The binder covers one face of a C2 domain-containing protein from Artiodactyla: a stretch of β-sheet with exposed hydrophobic side chains, bordered by polar loops and several lysines. The binder is an antibody Fv, whose residues are marked VH or VL and numbered sequentially along each chain, not by an antibody numbering scheme. All structures and binding outcomes here are computed predictions, not measurements.

Target sequence: MELERKRRGEKFADKKPKVQLAISYKDAKLTILVKHMKNIHLPDGSAPSAHVEFYLLPYPSEARRRKTKSVPKCTDPTYNEIVVYDEVTELQGHVLMLIVKSKTTFVGAINIQLCSVTLNEEKWYPLGNSII

Starting design: VH: QVQLVQSGAEVKKPGASVKVSCKASGYTFLDYIMHWVRQAPGQGLEWMGEILLFNGFANYNEKFNTRVTMTRDTSTSTVYMELSSLRSEDTAVYYCVLMVEEEDDTWFTYWGQGTTVTVSS VL: DIQLTQSPSFLSASVGDRVTITCSASTSIDDLEWYQQKPGKAPKLLIYTASKLQSGVPSRFSGSGSGTEFTLTISSLQPEDFATYYCHQHDNYPFTFGQGTKLEIK

Here is the predicted structure of the unmutated complex.
Amino acid sequence: MELERKRRGEKFADKKPKVQLAISYKDAKLTILVKHMKNIHLPDGSAPSAHVEFYLLPYPSEARRRKTKSVPKCTDPTYNEIVVYDEVTELQGHVLMLIVKSKTTFVGAINIQLCSVTLNEEKWYPLGNSII
Amino acid sequence: QVQLVQSGAEVKKPGASVKVSCKASGYTFLDYIMHWVRQAPGQGLEWMGEILLFNGFANYNEKFNTRVTMTRDTSTSTVYMELSSLRSEDTAVYYCVLMVEEEDDTWFTYWGQGTTVTVSS
Amino acid sequence: DIQLTQSPSFLSASVGDRVTITCSASTSIDDLEWYQQKPGKAPKLLIYTASKLQSGVPSRFSGSGSGTEFTLTISSLQPEDFATYYCHQHDNYPFTFGQGTKLEIK
Repeated sequence: MELERKRRGEKFADKKPKVQLAISYKDAKLTILVKHMKNIHLPDGSAPSAHVEFYLLPYPSEARRRKTKSVPKCTDPTYNEIVVYDEVTELQGHVLMLIVKSKTTFVGAINIQLCSVTLNEEKWYPLGNSII
Repeated sequence: QVQLVQSGAEVKKPGASVKVSCKASGYTFLDYIMHWVRQAPGQGLEWMGEILLFNGFANYNEKFNTRVTMTRDTSTSTVYMELSSLRSEDTAVYYCVLMVEEEDDTWFTYWGQGTTVTVSS
Repeated sequence: DIQLTQSPSFLSASVGDRVTITCSASTSIDDLEWYQQKPGKAPKLLIYTASKLQSGVPSRFSGSGSGTEFTLTISSLQPEDFATYYCHQHDNYPFTFGQGTKLEIK
């Protein structure tokens, strides 16, 4: 990341990147509705063509990776997609890892402790990155 | 200017482990995904995996059957790739690689200089 | 795994020739790259997104194709183009390379 582009990041200082999800759990099936994101940027401050990747910890694998479609060049994309994990027999001890990328470039991430989630509620979750 | 500087050549015996380092400079370390690619003598290129530097999460090529581990040290801007249970076919040059999208869909790749690992009895 | 098969594996050509190298993917991909590698050096990116020329790469290099069939073309071969060429995809894990095409000057 070129530090000289940090000046563009100053206009983002009062806007935090976030993702809107609704998480449900029934009959050993974990369902994530991926709705919207806001204020997401590439490391240089420009608009990403973002998709969302999911892993279910503690045992991530390629077979358990889930992924949305990409939305081209948008800081506030809309997905309205569903991601499903079957055979999740309990939520305790499981973490949903969400990674936002533009192709292979990192945009933002969050780990969500599933036992702490209010189920069946649309909620905005903050995304972490190094842009201030 | 992005620079990736790798550790020096290694000679190992079968069954040993090797840990290759890649020190990054010229950018904000946590914003990237570091990849590792190897090339056996006279052979093509092989992707080994990647590590998300923000949180240390790694994706590995399953061909290595859990023999590969990637880690990073954010305080020194250094990425590590460790390959265990070495075999003679692991003799190769190992590269760290950054793949970066910038504005206007411009794409850049930055390669370390390579680290030769020789596995011989 | 997405297999990338390059053709030909070996090519001998003269300075000034038009050279074409193909890359066939086992499934449809969008993010295809072409790399040039000279002996003893790390690969150098030539083409990204199938057809976009990297900064600093001579305009005699071009890429085309979509879906499963891709082509790298050198319109007028120069002595410095002696190298091995690789296609690469980063659409799906594991990321893969073609087996390479070694281009020699006749």

Each round applies mutations to the current lead, the best design so far, and compares the result with it.

## Round 1: VH 31 and 54

VH Asp31→Ser in CDR-H1 and VH Phe54→Tyr in CDR-H2 are together predicted to boost binding. Serine keeps the aspartate's contact with target Pro43 and its hydrogen bond to target Ser130, and adds a backbone hydrogen bond to that serine. Tyrosine lies against target Phe106, Ala109, Gly128 and Asn129, as phenylalanine did. The extra bond may explain the gain, though neither mutation is tested alone. Both enter the current lead.

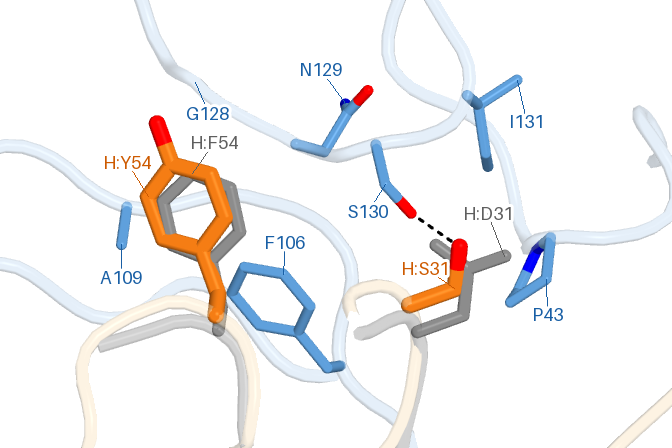
VH Phe54→Tyr and Asp31→Ser near target Pro43, Phe106 and Ser130, with old side chains gray, new ones orange and target residues blue. Each close-up shows one of several predicted models, with close polar atoms joined by dashes; the description keeps to bonds found in a majority of the models.

## Round 2: VH 28 and 103

Pairing VH Thr28→Asn in CDR-H1 with VH Glu103→Lys in CDR-H3 brings a predicted boost in binding. Threonine only grazed target Ser130, whereas asparagine hydrogen-bonds to its backbone. Glutamate placed a negative charge beside target Asp44; lysine removes that repulsion and keeps the backbone hydrogen bond to it, while giving up contact with target Ser46. Either change could help, and both are kept.

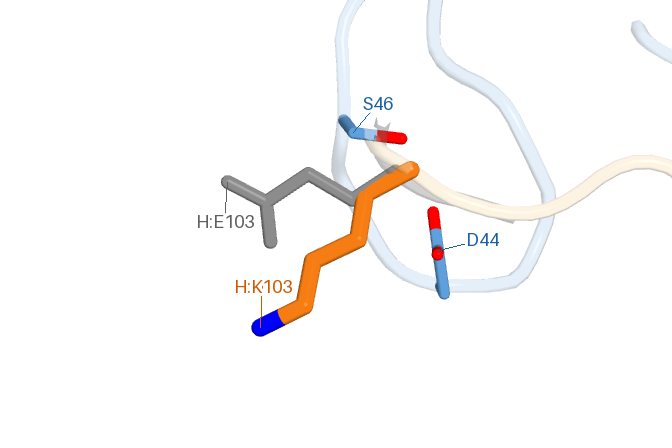
VH Glu103→Lys beside target Asp44 and Ser46.

## Round 3: VH 54 and 104

VH Tyr54→Asn with VH Asp104→Gln, in CDR-H3, is predicted to diminish binding sharply. No reliable complex emerges, so we must reason from the old contacts. The aspartate merely brushed target Lys73, but the tyrosine covered the patch around target Phe106. A small amide probably cannot replace that broad ring. The current lead stands.

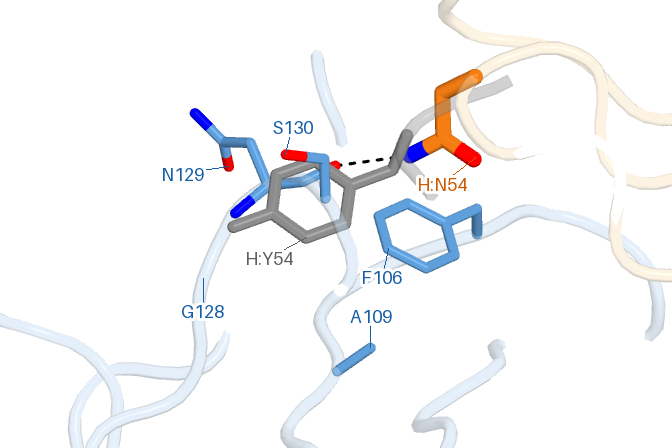
VH Tyr54→Asn with target Phe106, Ala109, Gly128 and Asn129.

## Round 4: VH 52 and VL 93

With VH Leu52→Arg in CDR-H2 and VL Tyr93→Ala in CDR-L3, predicted binding falls steeply. The variant cannot be placed with confidence and is dropped. Leucine rested on target Ile99 and Phe106, a greasy site where a charge would be costly to bury. Tyrosine lay against target Arg65 and hydrogen-bonded to target Lys101, a bond alanine cannot make. Both losses could matter.

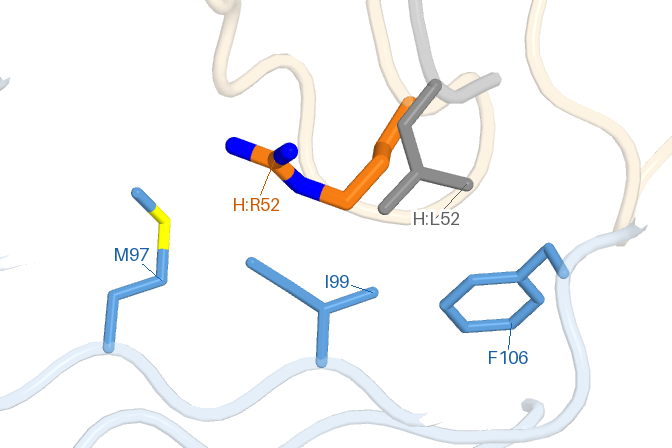
VH Leu52→Arg with target Met97, Ile99 and Phe106.

## Round 5: VH 54 and VL 49

Combining VH Tyr54→Arg with VL Thr49→Ile in CDR-L2 is predicted to diminish binding greatly. The binding geometry becomes uncertain. Threonine had only a glancing contact with target Lys103, so suspicion falls on the lost ring. Arginine is large, but flexible and charged, and likely a poor partner for target Phe106 and Ala109. Neither mutation is kept.

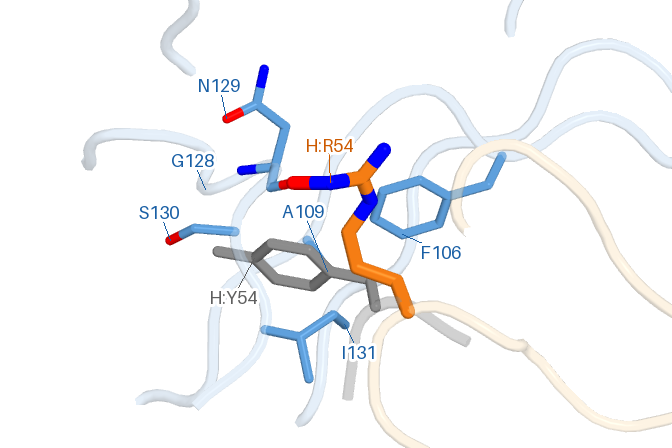
VH Tyr54→Arg with target Phe106, Ala109, Gly128 and Asn129.

## Round 6: VH 30 and 54

A large predicted drop in binding follows VH Leu30→His in CDR-H1 plus VH Tyr54→Asn. There is no dependable model of this complex. Leucine sat at the fringe of target Phe106 and Ser130, so both mutations make the cover over Phe106 more polar. The asparagine, shared with round 3, is the likelier cause. The current lead is unchanged.

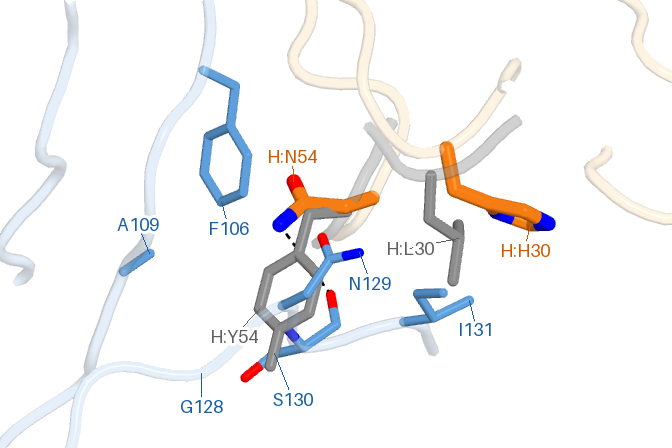
VH Tyr54→Asn and Leu30→His near target Phe106, Ala109 and Ser130.

## Round 7: VH 101 and VL 93

VH Glu101→Tyr in CDR-H3, alongside VL Tyr93→His, is predicted to diminish binding severely. The variant finds no convincing orientation and is set aside. Glutamate touched target Leu42, hydrogen-bonded to target Ser102 and made a backbone hydrogen bond to target Thr105. A bulky ring may not fit that polar niche. Histidine, shorter than tyrosine, may also fail to reach target Lys101.

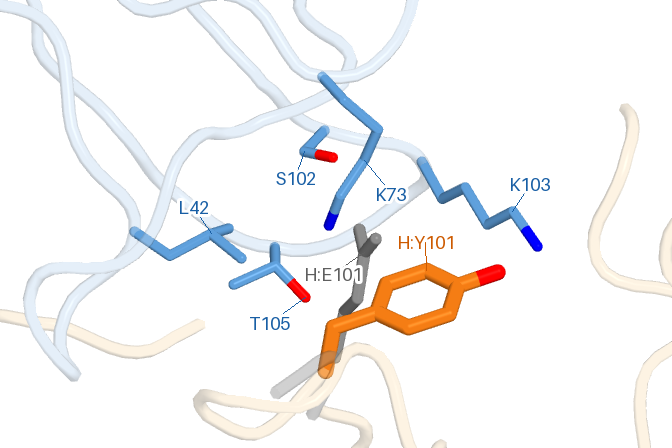
VH Glu101→Tyr, laid onto the earlier design's pose, with target Leu42, Ser102 and Thr105.

## Round 8: VH 30 and 101

Predicted binding is far weaker after VH Leu30→Val and VH Glu101→Arg. Again the complex is too uncertain to read. Valine only trims a marginal contact with target Phe106 and Ser130. Arginine replaces a hydrogen-bond acceptor with a long, positive donor near target Ser102, in a lysine-rich region, which seems the more disruptive change. Both are discarded.

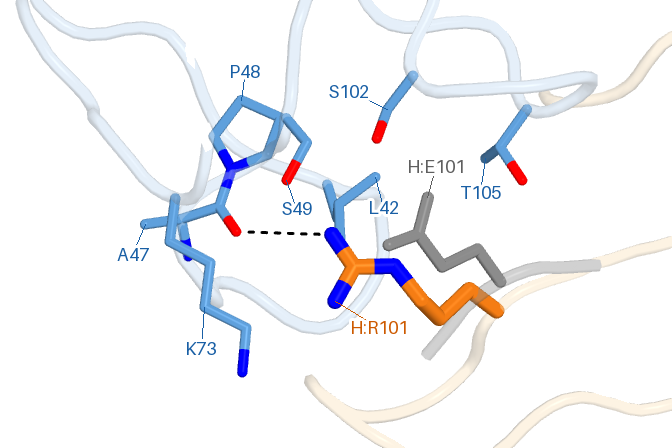
VH Glu101→Arg with target Leu42, Lys73, Ser102 and Thr105.

## Round 9: VL 92 and 93

Two CDR-L3 mutations, VL Asn92→Thr and VL Tyr93→Ala, are predicted to diminish binding. Threonine loses the asparagine's faint contact with target Lys67. Alanine only skims target Glu62 and Arg65, and the bond to target Lys101 is gone. Nearby, VH Asn59 switches its hydrogen bond from target Tyr55 to target Glu62.

The pair is rejected, but it shows that a complex can still be modelled with this alanine. That points to VH Arg52 as a major part of the steeper fall in round 4.

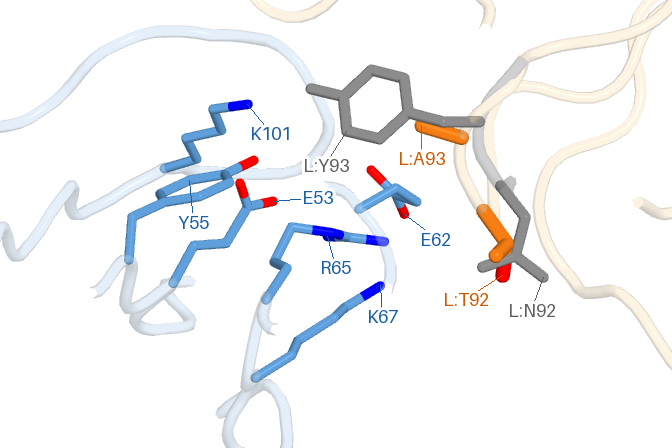
VL Tyr93→Ala and Asn92→Thr near target Glu62, Arg65, Lys67 and Lys101.

## Round 10: VH 52 and 100

VH Leu52→Arg, now with VH Val100→Thr in CDR-H3, is predicted to diminish binding drastically. No trustworthy placement results. Valine hardly met target Thr105, and threonine is similar in shape. As in round 4, the better explanation is probably a charge forced against target Ile99 and Phe106. The current lead stays.

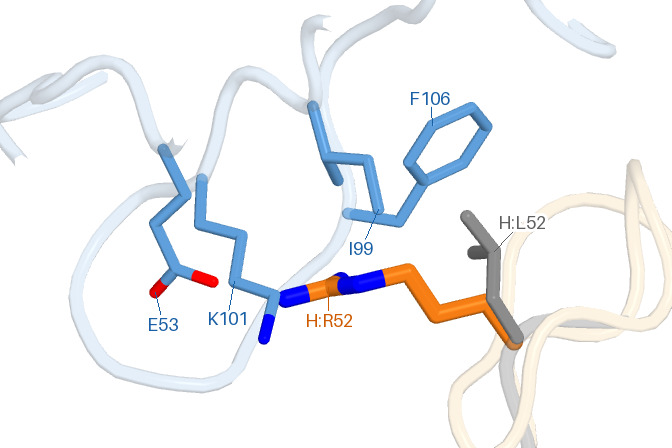
VH Leu52→Arg, laid onto the earlier design's pose, with target Ile99, Lys101 and Phe106.

## Round 11: VH 105 and 107

The CDR-H3 pair VH Asp105→Gly and VH Trp107→Pro gives a large loss of predicted binding. Aspartate formed a salt bridge with target Lys73, and tryptophan lightly touched target Lys103, Thr104 and Thr105. Neither replacement holds a stable contact. VL Phe95 also leaves target Thr104, although VH Met99 gains a backbone hydrogen bond there. Flexible glycine and rigid proline may reshape the loop as well. The variant is dropped.

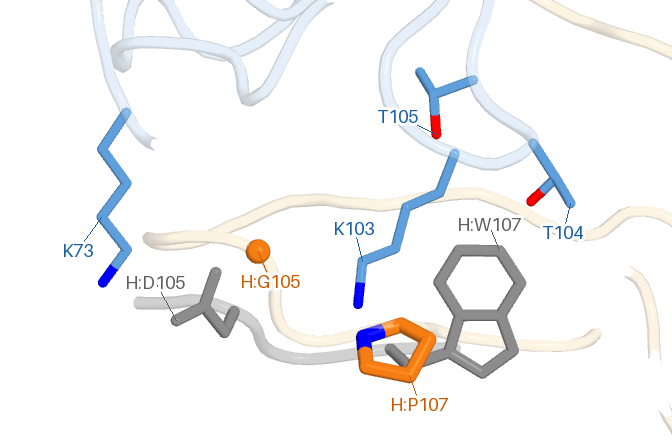
VH Trp107→Pro and Asp105→Gly with target Lys73, Lys103, Thr104 and Thr105.

## Round 12: VH 28 and 55

Making VH Asn28→Val together with VH Asn55→Ser in CDR-H2 is predicted to diminish binding markedly. The model settles on no credible complex. Valine's side chain cannot hydrogen-bond to the backbone of target Ser130, while VH Asn55 only grazed target Met97. These modest contacts do not readily explain so large a loss. Neither mutation is retained.

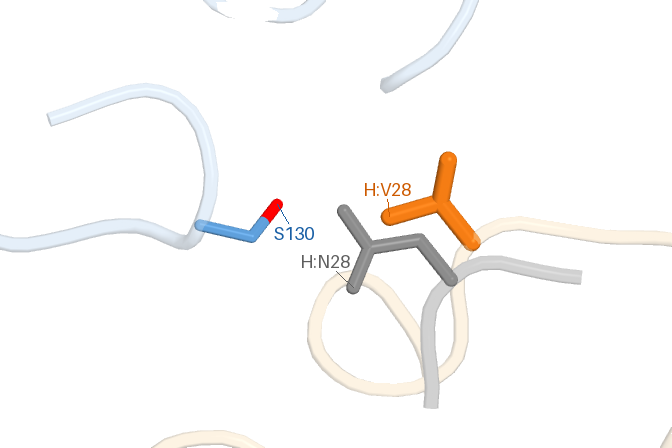
VH Asn28→Val beside target Ser130.

## Round 13: VH 54 and VL 91

When VH Tyr54→Asn is joined by VL Asp91→Trp in CDR-L3, predicted binding is greatly diminished. The arrangement on the target is again unresolved. Aspartate lay at the edge of target Lys67, where tryptophan adds bulk and removes a complementary charge. Still, VH Asn54 has now fared badly with three different partners, which strongly suggests that the ring is needed. The current lead holds.

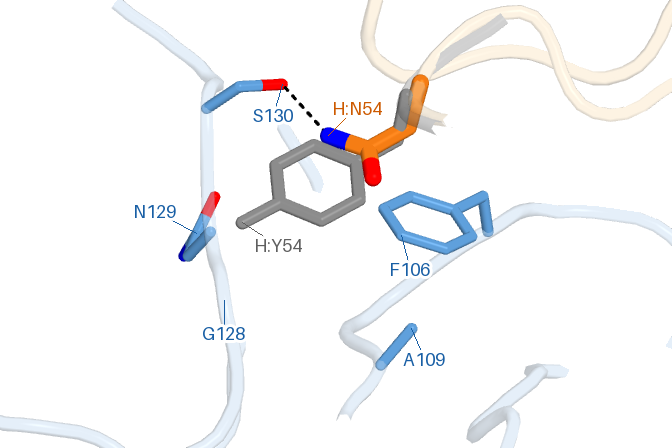
VH Tyr54→Asn against target Phe106, Ala109, Gly128 and Asn129.

## Round 14: VH 53 and VL 92

VH Leu53→Gly in CDR-H2 and VL Asn92→Asp are predicted to boost binding. Neither leucine nor glycine makes lasting contact with the target, so any effect there is presumably through loop shape. Asparagine brushed target Lys67; aspartate brushes both Lys67 and Arg65, whose positive charges should suit it, though no salt bridge appears.

Elsewhere, VH Asn28 gains a hydrogen bond to target Ser130 and VH Tyr32 meets target Thr105, while VH Glu62 comes unfavorably close to target Glu62. The credit cannot be divided, and both mutations join the current lead.

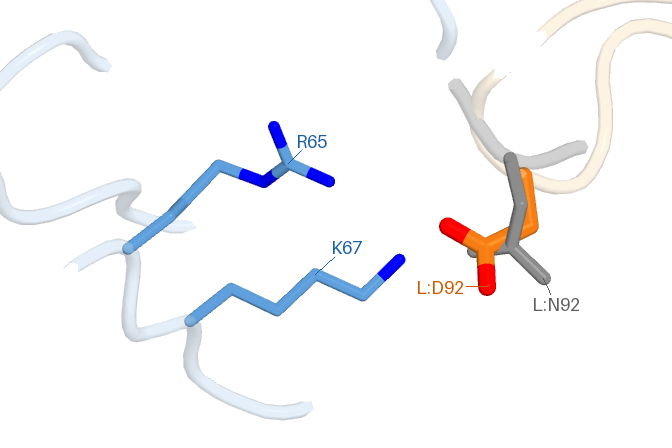
VL Asn92→Asp near target Arg65 and Lys67.

## Round 15: VH 32 and 104

VH Tyr32→Met in CDR-H1 with VH Asp104→Ser leaves predicted binding essentially unchanged. Methionine loses the tyrosine's contacts with target Pro43 and Thr105, and VH Asn28 loses its bond to target Ser130. Serine, unlike the aspartate, engages the target, hydrogen-bonding to Ser46 and the backbone of Ala47. Gains and losses may cancel, and the current lead is retained.

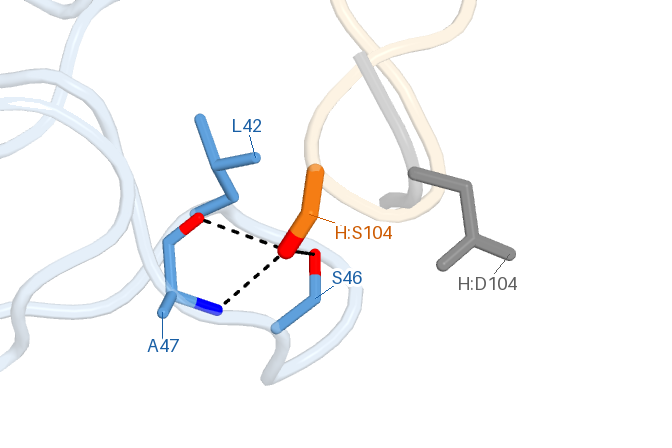
VH Asp104→Ser, with the old binder laid onto the new pose, near target Leu42, Ser46 and Ala47.

## Round 16: VH 30 and 101

Binding is predicted to diminish with VH Leu30→Arg and VH Glu101→Asp. Arginine trades the leucine's packing against target Ser130 for a backbone hydrogen bond, and VH Asn28 loses its bond to that serine. Aspartate preserves the glutamate's contacts with target Leu42, Ser102 and Thr105, so an acid seems to suit this niche better than tyrosine or arginine. The cost may lie in CDR-H1 or in the acid's shorter reach. The pair is not kept.

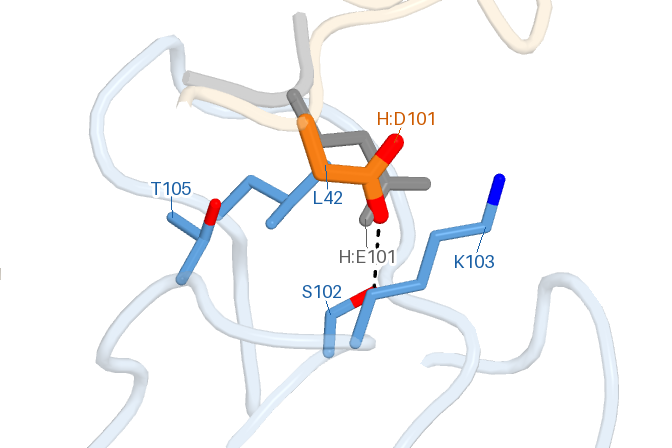
VH Glu101→Asp with target Leu42, Ser102 and Thr105.

## Round 17: VH 57 and 104

VH Phe57→Tyr in CDR-H2 plus VH Asp104→Glu is predicted to diminish binding. Neither acid has a persistent target contact. Phenylalanine nestled against target Tyr55, Pro60, Met97 and Ile99, and tyrosine loses Pro60. A hydroxyl may be unwelcome in this hydrophobic site, even though the same substitution is accommodated at VH 54. Both mutations are left out.

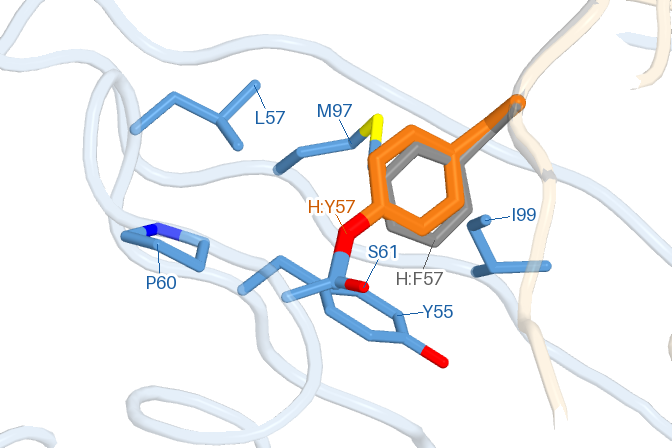
VH Phe57→Tyr with target Tyr55, Pro60, Met97 and Ile99.

## What this target wants

The best design is the lead from round 14, predicted to bind far better than the start and with a confidently modelled interface. It carries VH Thr28→Asn, Asp31→Ser, Leu53→Gly, Phe54→Tyr and Glu103→Lys, plus VL Asn92→Asp.

Final design: VH: QVQLVQSGAEVKKPGASVKVSCKASGYNFLSYIMHWVRQAPGQGLEWMGEILGYNGFANYNEKFNTRVTMTRDTSTSTVYMELSSLRSEDTAVYYCVLMVEEKDDTWFTYWGQGTTVTVSS VL: DIQLTQSPSFLSASVGDRVTITCSASTSIDDLEWYQQKPGKAPKLLIYTASKLQSGVPSRFSGSGSGTEFTLTISSLQPEDFATYYCHQHDDYPFTFGQGTKLEIK

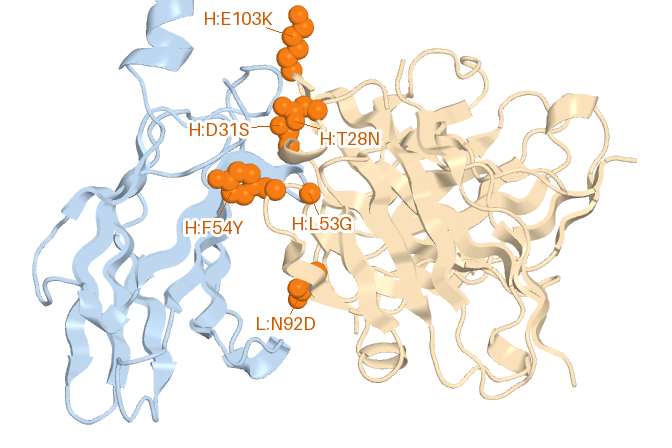
The whole final complex, with the target pale blue, the binder pale orange and side chains that differ from the start as orange spheres.

Because mutations came in pairs, the preferences at single positions are inferences. The predictions favor hydrophobic cover from CDR-H2 over the target's sheet: leucine at VH 52 on Ile99 and Phe106, an aromatic ring at VH 54 across Phe106 and Ala109, and phenylalanine at VH 57 against Tyr55, Pro60 and Met97.

Around that core, they favor matched polar groups. VH Glu101 serves target Ser102, VH Asn28 and Ser31 hydrogen-bond to target Ser130, and VL Tyr93 bridges target Arg65 and Lys101. The acids VH Glu50, VH Asp105 and VL Asp31 pair with target Lys101, Lys73 and Lys103 respectively, though the first and last go untested. Beside target Asp44, lysine appears preferable to glutamate at VH 103.

The predictions argue against arginine at VH 52, asparagine or arginine at VH 54, bulky or positive side chains at VH 101, removing the ring at VL 93, and replacing VH Asp105 and Trp107 with glycine and proline.